Scientist: The target is a predicted GNAT-family N-acyltransferase from Ignavigranum ruoffiae: MNVSVSFGDQSPIYQDARSIRQTVFVKEQGIDPDIEWDQLDGESYHFVAYLDQTPVATCRLHLDANSSRAHLQRFAVKLEARQQSVGRALLTQMEAWAKDQGIDYIYLSAQQSALPFYLKSNYRQSKEPTFIEAGILHQNLYKSLT

The starting design is a 76-residue minibinder: SEYLSREDIEEILRTLRERYGLEVEPDDSGDARVFFEQVAEARKRLPRRVGREALHFVMRYLNELGIYLEDHHKVD

The predicted pose of the binder on its target:
């Protein structure tokens, strides 16, 4: 499995990420396209996992302004690649990349069905607010990379 | 749960009414997800392009407050 990363919405990597999200979130899950396509793609890092040059999974990492903290969003594994540890491998490689970039804290809000996946990767569930002046109180899961 | 201040709700509602022609009646809770869901449903009364722009305005406003309601995950 090979993982590629790019910043913004103008790369072939992003086009593969967009295609995966269209398949998984819009078509399969019926998520409103006006919600899925939320104007953050141009200012985020996009990761895509490839099996034999076929794009099979993606996630999006949005770096908080003036911070070493990043928001993990839009994590999608295509149906044909599920239950093959592709999601775990993508998460691990994204975390390694993030740590190398000086990101030291990843946070996300996961639906109940995704909770066991992140807990097995040593994300912690928190009910305590993070320090807030910008609404960061809504975090459900986090992991320190230090 | 993420909450919106009364001032933020009033600013969002004013902009929705004045810029997009959308009237929304918020509940009393200030719950950001409840408010967003009310806007998402209400915007369907508008022409599609205008409704999308209204929805994206609210999403951007929430993002600038650090409120992220739509983190989609399909991990297995």
């Amino acid at each position: 499995m090979n993982v590629s990363v790019s910043f913004g919405d103008q790369s072939p990597i992003y086009q593969d990420a967009r295609s995966i999200r269209q398949t998984v979130f819009v078509k399969e899950q019926g998520i409103d396209p006006d919600i899925e396509w939320d104007q953050l793609d141009g200012e985020s890092y996009h990761f895509v996992a490839y099996l034999d040059q076929t794009p099979v999974a993606t996630c999006r990492l949005h770096l908080d302004a003036n911070s070493s903290r990043a928001h993990l969003q839009r994590f999608a594994v295509k149906l044909e690649a599920r239950q093959q540890s592709v999601g775990r491998a993508l998460l691990t490689q994204m975390e390694a990349w993030a740590k190398d970039q000086g990101i030291d804290y990843i946070y996300l809000s996961a639906q109940q069905s995704a909770l066991p996946f992140y807990l097995k990767s040593n994300y912690r569930q928190s009910k305590e607010p993070t320090f807030i002046e910008a609404g960061i109180l809504h975090q459900n899961l986090y992991k320190s990379l230090t | 749960s993420e909450y919106l201040s009364r001032e933020d709700i009033e600013e969002i509602l004013r902009t929705l009414r004045e810029r997009y022609g959308l009237e929304v009646e918020p509940d009393d809770s200030g719950d950001a997800r409840v408010f967003f869901e009310q806007v998402a449903e209400a915007r369907k009364r508008l022409p599609r392009r205008v409704g999308r722009e209204a929805l994206h305005f609210v999403m951007r406003y929430l993002n600038e407050l650090g409120i992220y309601l739509e983190d989609h995950h399909k991990v297995d």

How does it sit?

Colleague: All structures and outcomes here are computed, with no experimental check. The binder's second and third helices lie against the target's D32 to Q39 stretch. Its tail pairs backbone to backbone with target R74, F75 and V77, setting binder H72, H73 and V75 among hydrophobic side chains.

Scientist: In the first round, what do the binder mutations E64->Q and D76->N do to binding strength?

Colleague: Predicted strength falls sharply, and no reliable pose emerges. Both remove a negative charge, but E64 has no steady contact and D76 only grazes target R82 and Q83, so the contacts explain little.

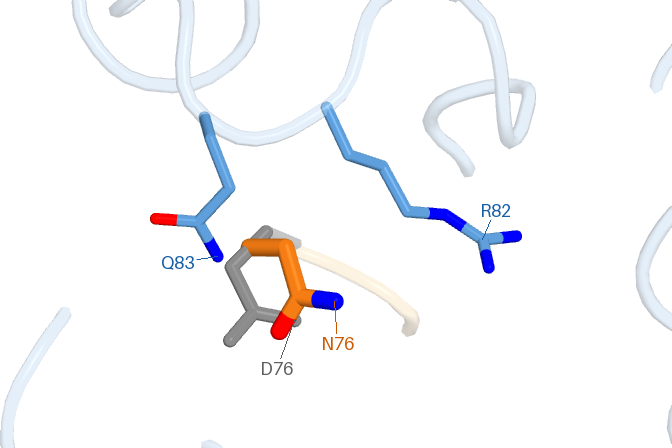
D76->N near target R82 and Q83, with the old side chain gray, the new one orange and target residues blue. These views use one predicted model apiece and draw its polar contacts as dashes; the discussion ignores those that don't recur across predictions.

Scientist: Are V75->Y and D76->E beneficial?

Colleague: No, they are predicted to be very detrimental, leaving the placement uncertain. V75 nestles among target F75, A114, F117 and Y118, where tyrosine may be too bulky.

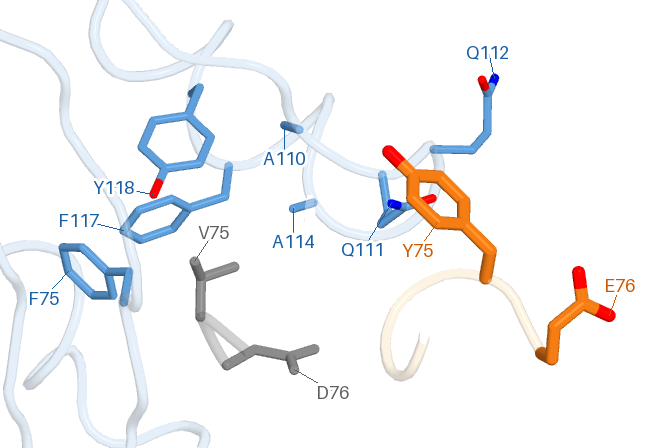
V75->Y and D76->E, overlaid on the earlier pose, with target F75, A114, F117 and Y118.

Scientist: Are L55->I and D71->A likely to reinforce the interaction?

Colleague: No, likely badly undermined, with no dependable pose. L55 rests against target D34, while D71 hydrogen-bonds to target H71, Q73 and the S109 backbone. Alanine cannot make those side-chain bonds, which may matter.

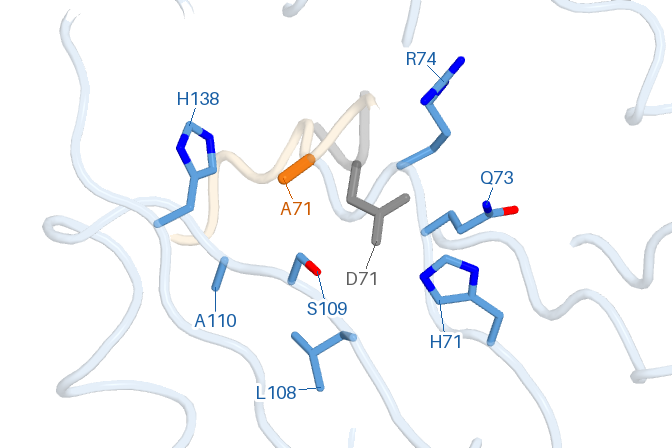
D71->A with target H71, Q73 and S109.

Scientist: What is the impact of M59->Q and H73->Y?

Colleague: Predicted binding drops steeply, and the pose is unresolved. M59 touches target I35 and D38. H73 fits among target F75, L108 and A110, hydrogen-bonding to Y118 and the S109 backbone. Glutamine may be too polar, or tyrosine too long.

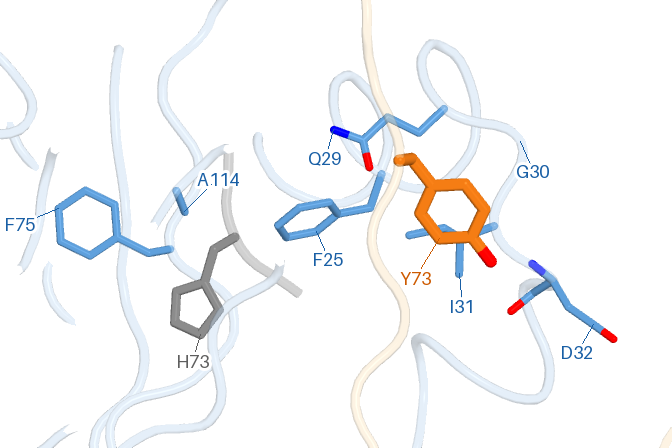
H73->Y, overlaid on the earlier pose, with target F25, I31 and F75.

Scientist: Do E2->Y and E70->F help engagement?

Colleague: Yes, the predicted benefit is large, and this becomes the best design so far. Unlike E2, Y2 engages the target, lying against P129 and F131 and hydrogen-bonding to N140. Binder S1 and L69 also gain contacts. F70 keeps the contacts with target I35 and R74, and its ring plausibly suits isoleucine better than a carboxylate does.

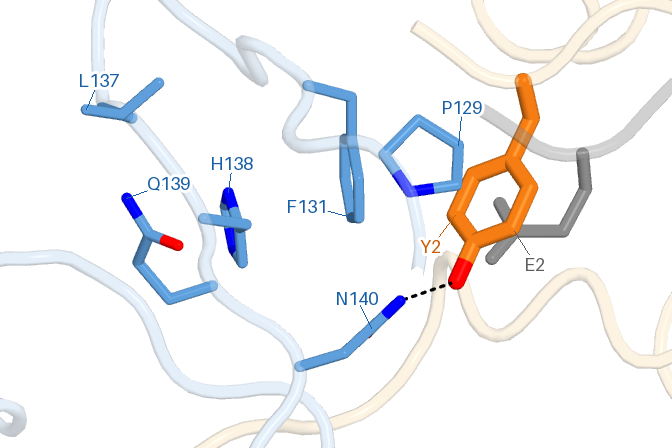
E2->Y with target P129, F131 and N140.

Scientist: Would D71->E and D76->N strengthen that design?

Colleague: No, they likely weaken it. E71 still bonds to target H71 and Q73 but loses the S109 backbone bond, perhaps through its extra length. N76 remains peripheral.

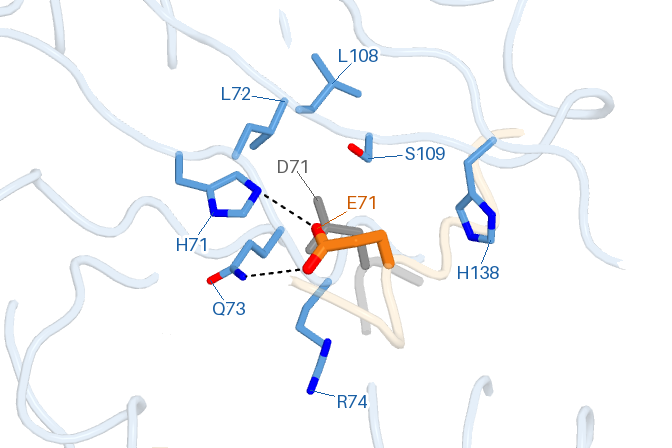
D71->E with target H71, Q73 and S109.

Scientist: How do Y2->E and K74->V affect binding?

Colleague: Predicted strength is about the same, so neither is kept. E2 touches only target F131. V74 preserves the backbone pairing, meets target V24, F25 and Q29, and removes a positive charge beside target R82. Gains and losses may cancel.

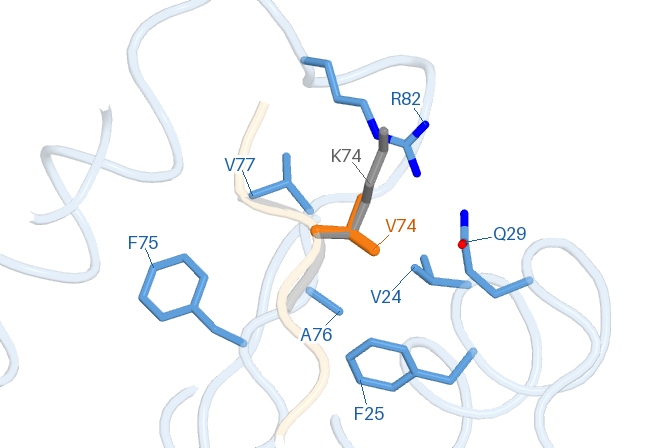
K74->V with target V24, F25, Q29 and R82.

Scientist: Can R49->E and H72->Y be regarded as beneficial?

Colleague: Yes, in the predictions, and both enter the best design so far. Y72 gives up bonds to target E36 and the R74 backbone but adds I35 to its contacts with F25, I31 and R74. The larger ring may fill this hydrophobic patch better. Position 49 has no steady contact either way, though an indirect effect is possible.

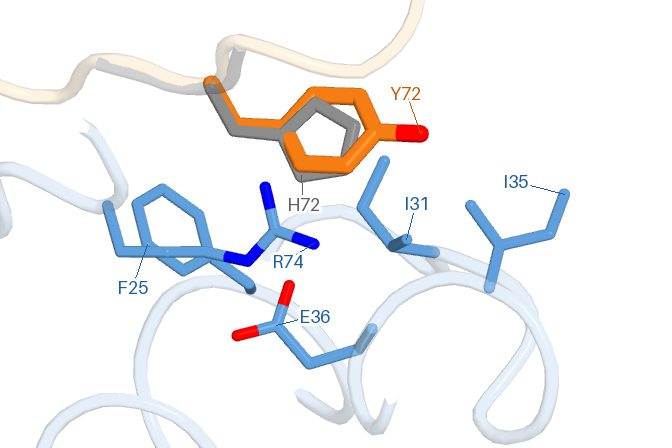
H72->Y with target F25, I31, I35 and R74.

Scientist: Is the interaction reinforced by D71->S and Y72->W?

Colleague: No, it is likely much weaker. S71 loses the bonds to target H71 and S109. W72 reaches target E36 but loses backbone pairing with target F75, suggesting that its bulk shifts the strand.

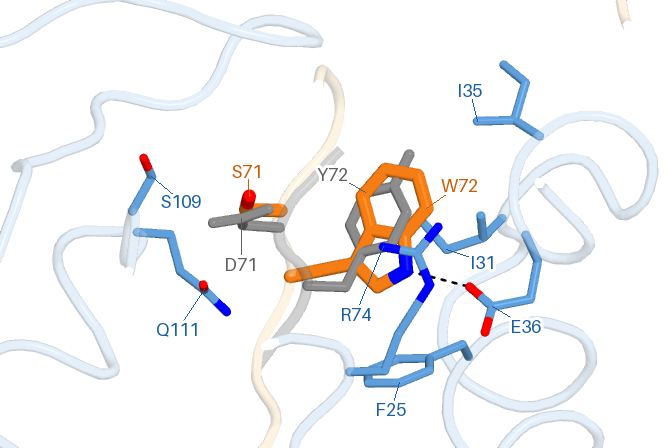
Y72->W and D71->S with target F25, I31, E36 and S109.

Scientist: What follows from R48->M and K74->E?

Colleague: Computed strength is essentially unaffected, and neither is kept. E74 turns repulsion from target R82 into a salt bridge and bonds to target Q29, while M48 forfeits a salt bridge with target D34. The changes may offset each other.

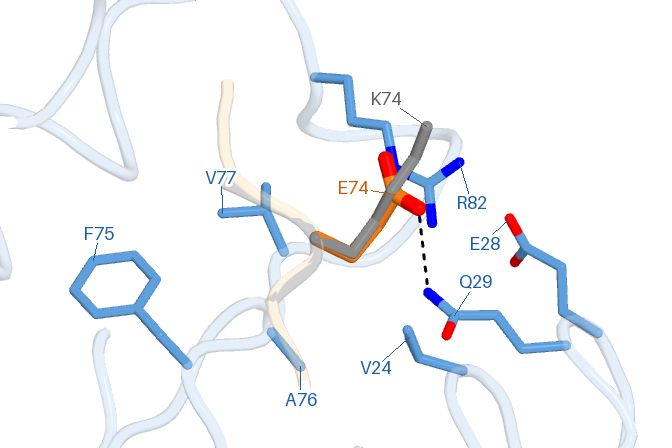
K74->E with target V24, Q29 and R82.

Scientist: Are R43->S and D76->E an advantage?

Colleague: No, they are predicted to be strongly detrimental. Serine abandons the salt bridges to target D32 and D34. E76 gains contacts with target Q83 and F117, which apparently cannot compensate.

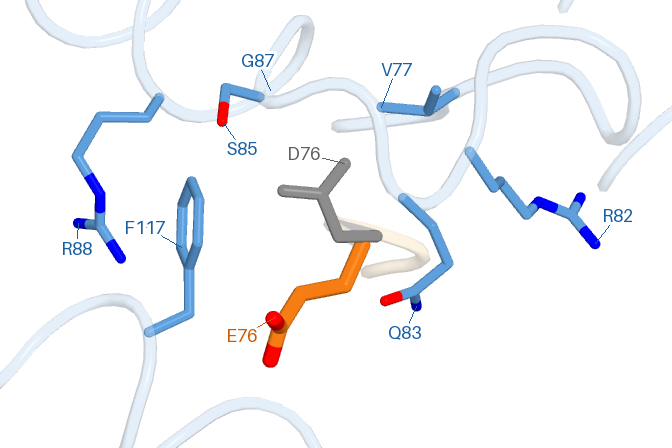
D76->E with target R82, Q83 and F117.

Scientist: Might E53->L and F70->T tighten the interaction?

Colleague: No, they likely loosen it. L53 cannot keep the hydrogen bond to target Q39. T70 retains the contacts with target I35 and R74 but offers less hydrophobic surface. Either could contribute.

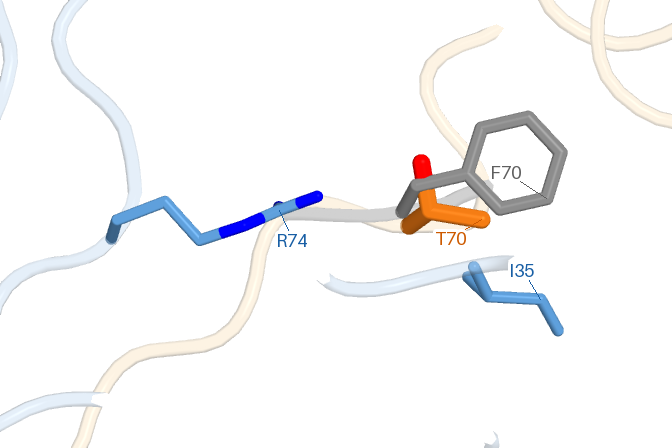
F70->T with target I35 and R74.

Scientist: What is the effect of R60->Q and L69->V?

Colleague: Predicted binding hardly changes, so the best design so far stands. Q60 drops a bond to target Q39, and the shorter V69 only brushes target F131 and E133. Those contacts may be dispensable, or offset by new bonds from binder Y72 to target E36 and R74.

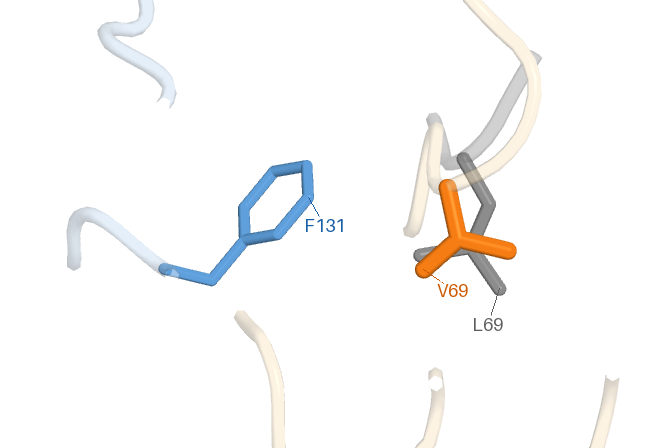
L69->V with target F131.

Scientist: Is there a benefit from R43->N and H56->L?

Colleague: No, the modelled harm is large. N43 loses the salt bridges to target D32 and D34. L56 still touches target D38 and Q39 but cannot reproduce histidine's bonds to Q39 and the D34 and W37 backbones. This stretch seems to need polar partners.

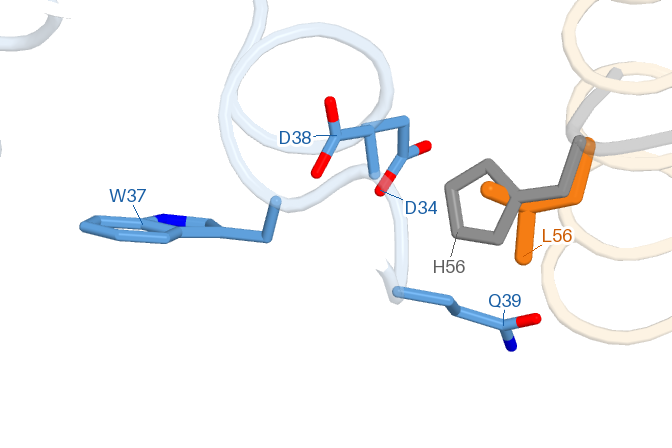
H56->L with target D34, W37, D38 and Q39.

Scientist: Are Y72->I and V75->F likely to reinforce binding?

Colleague: No, likely severely undermined. I72 no longer reaches target I35. The new phenylalanine adds target V77, but binder H73 loses target L108, so the ring may crowd the tail.

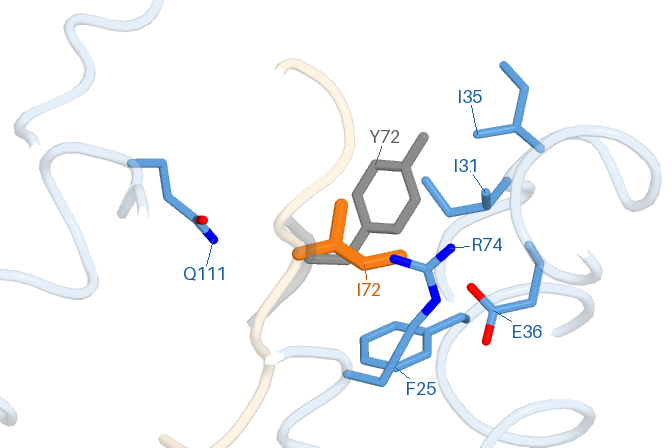
Y72->I with target F25, I31, I35 and R74.

Scientist: How does strength respond to D71->E and H73->S?

Colleague: It is predicted to decrease. E71 again loses the target S109 backbone bond, though it gains bonds to Q73 and H138. S73 finds target F75 and Q111 but gives up L108, A110, S109 and Y118, probably leaving that pocket underfilled.

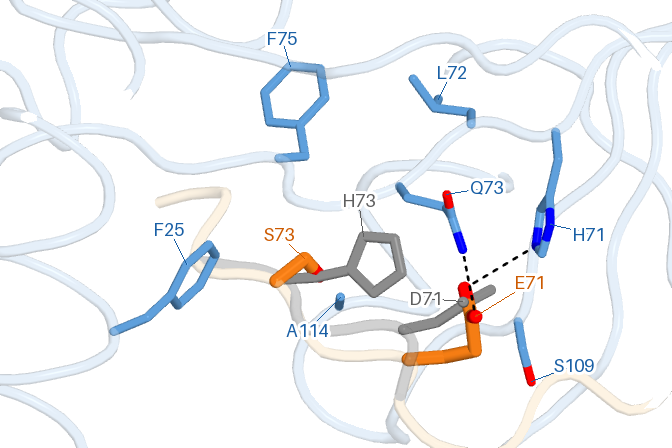
H73->S and D71->E with target H71, Q73, F75 and S109.

Scientist: Do M59->Q and Y72->H favor engagement?

Colleague: No, predicted binding suffers greatly. H72 regains its bonds to target E36 and R74 but leaves I35, which Q59 only skims. Uncovering that isoleucine is a plausible cause.

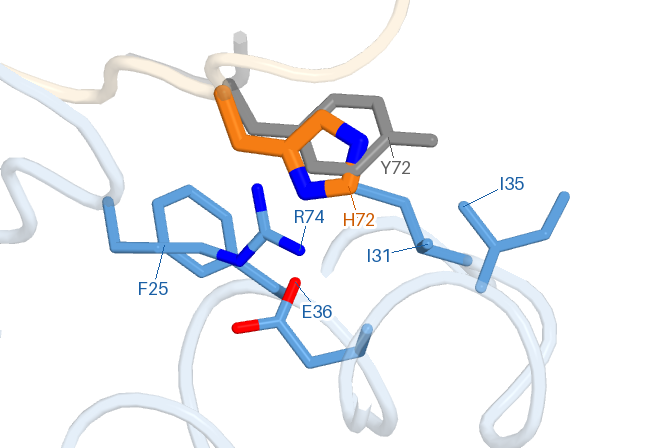
Y72->H with target F25, I31, I35 and E36.

Scientist: Which design is best overall?

Colleague: The one carrying E2->Y, R49->E, E70->F and H72->Y. It has a confidently modelled interface and is predicted to bind far better than the start: SYYLSREDIEEILRTLRERYGLEVEPDDSGDARVFFEQVAEARKRLPREVGREALHFVMRYLNELGIYLFDYHKVD

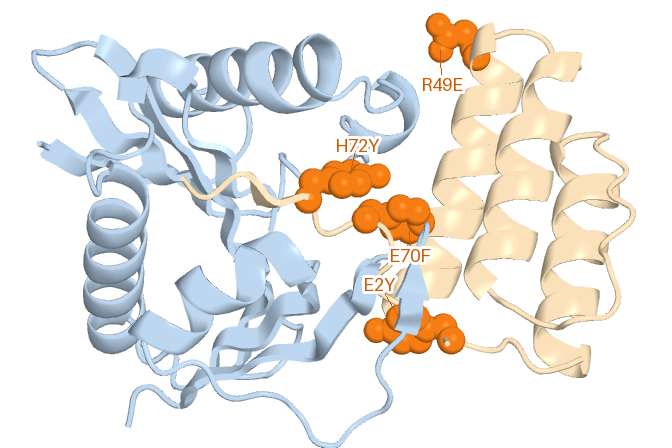
The final complex, with the target pale blue, the binder pale orange and the mutated side chains as orange spheres.

Scientist: What does this target want from a binder?

Colleague: The mutations come in pairs, so individual roles are inferred. The predictions favor a tail paired with the target's strand, with D71 bonding to target H71 and S109, H73 reaching target Y118, and a compact V75 in the aromatic pocket. They favor hydrophobic cover for target I35 from binder M59, F70 and Y72. On the helices, they favor R43 against target D32 and D34, and H56 bonding to the nearby backbone and Q39.

Binder position 74 appears tolerant, as do 2, 48, 60 and 69. The predictions discourage aromatic rings at 75, replacing D71 or H73, swapping Y72 for histidine, isoleucine or tryptophan, and removing the charge at 43.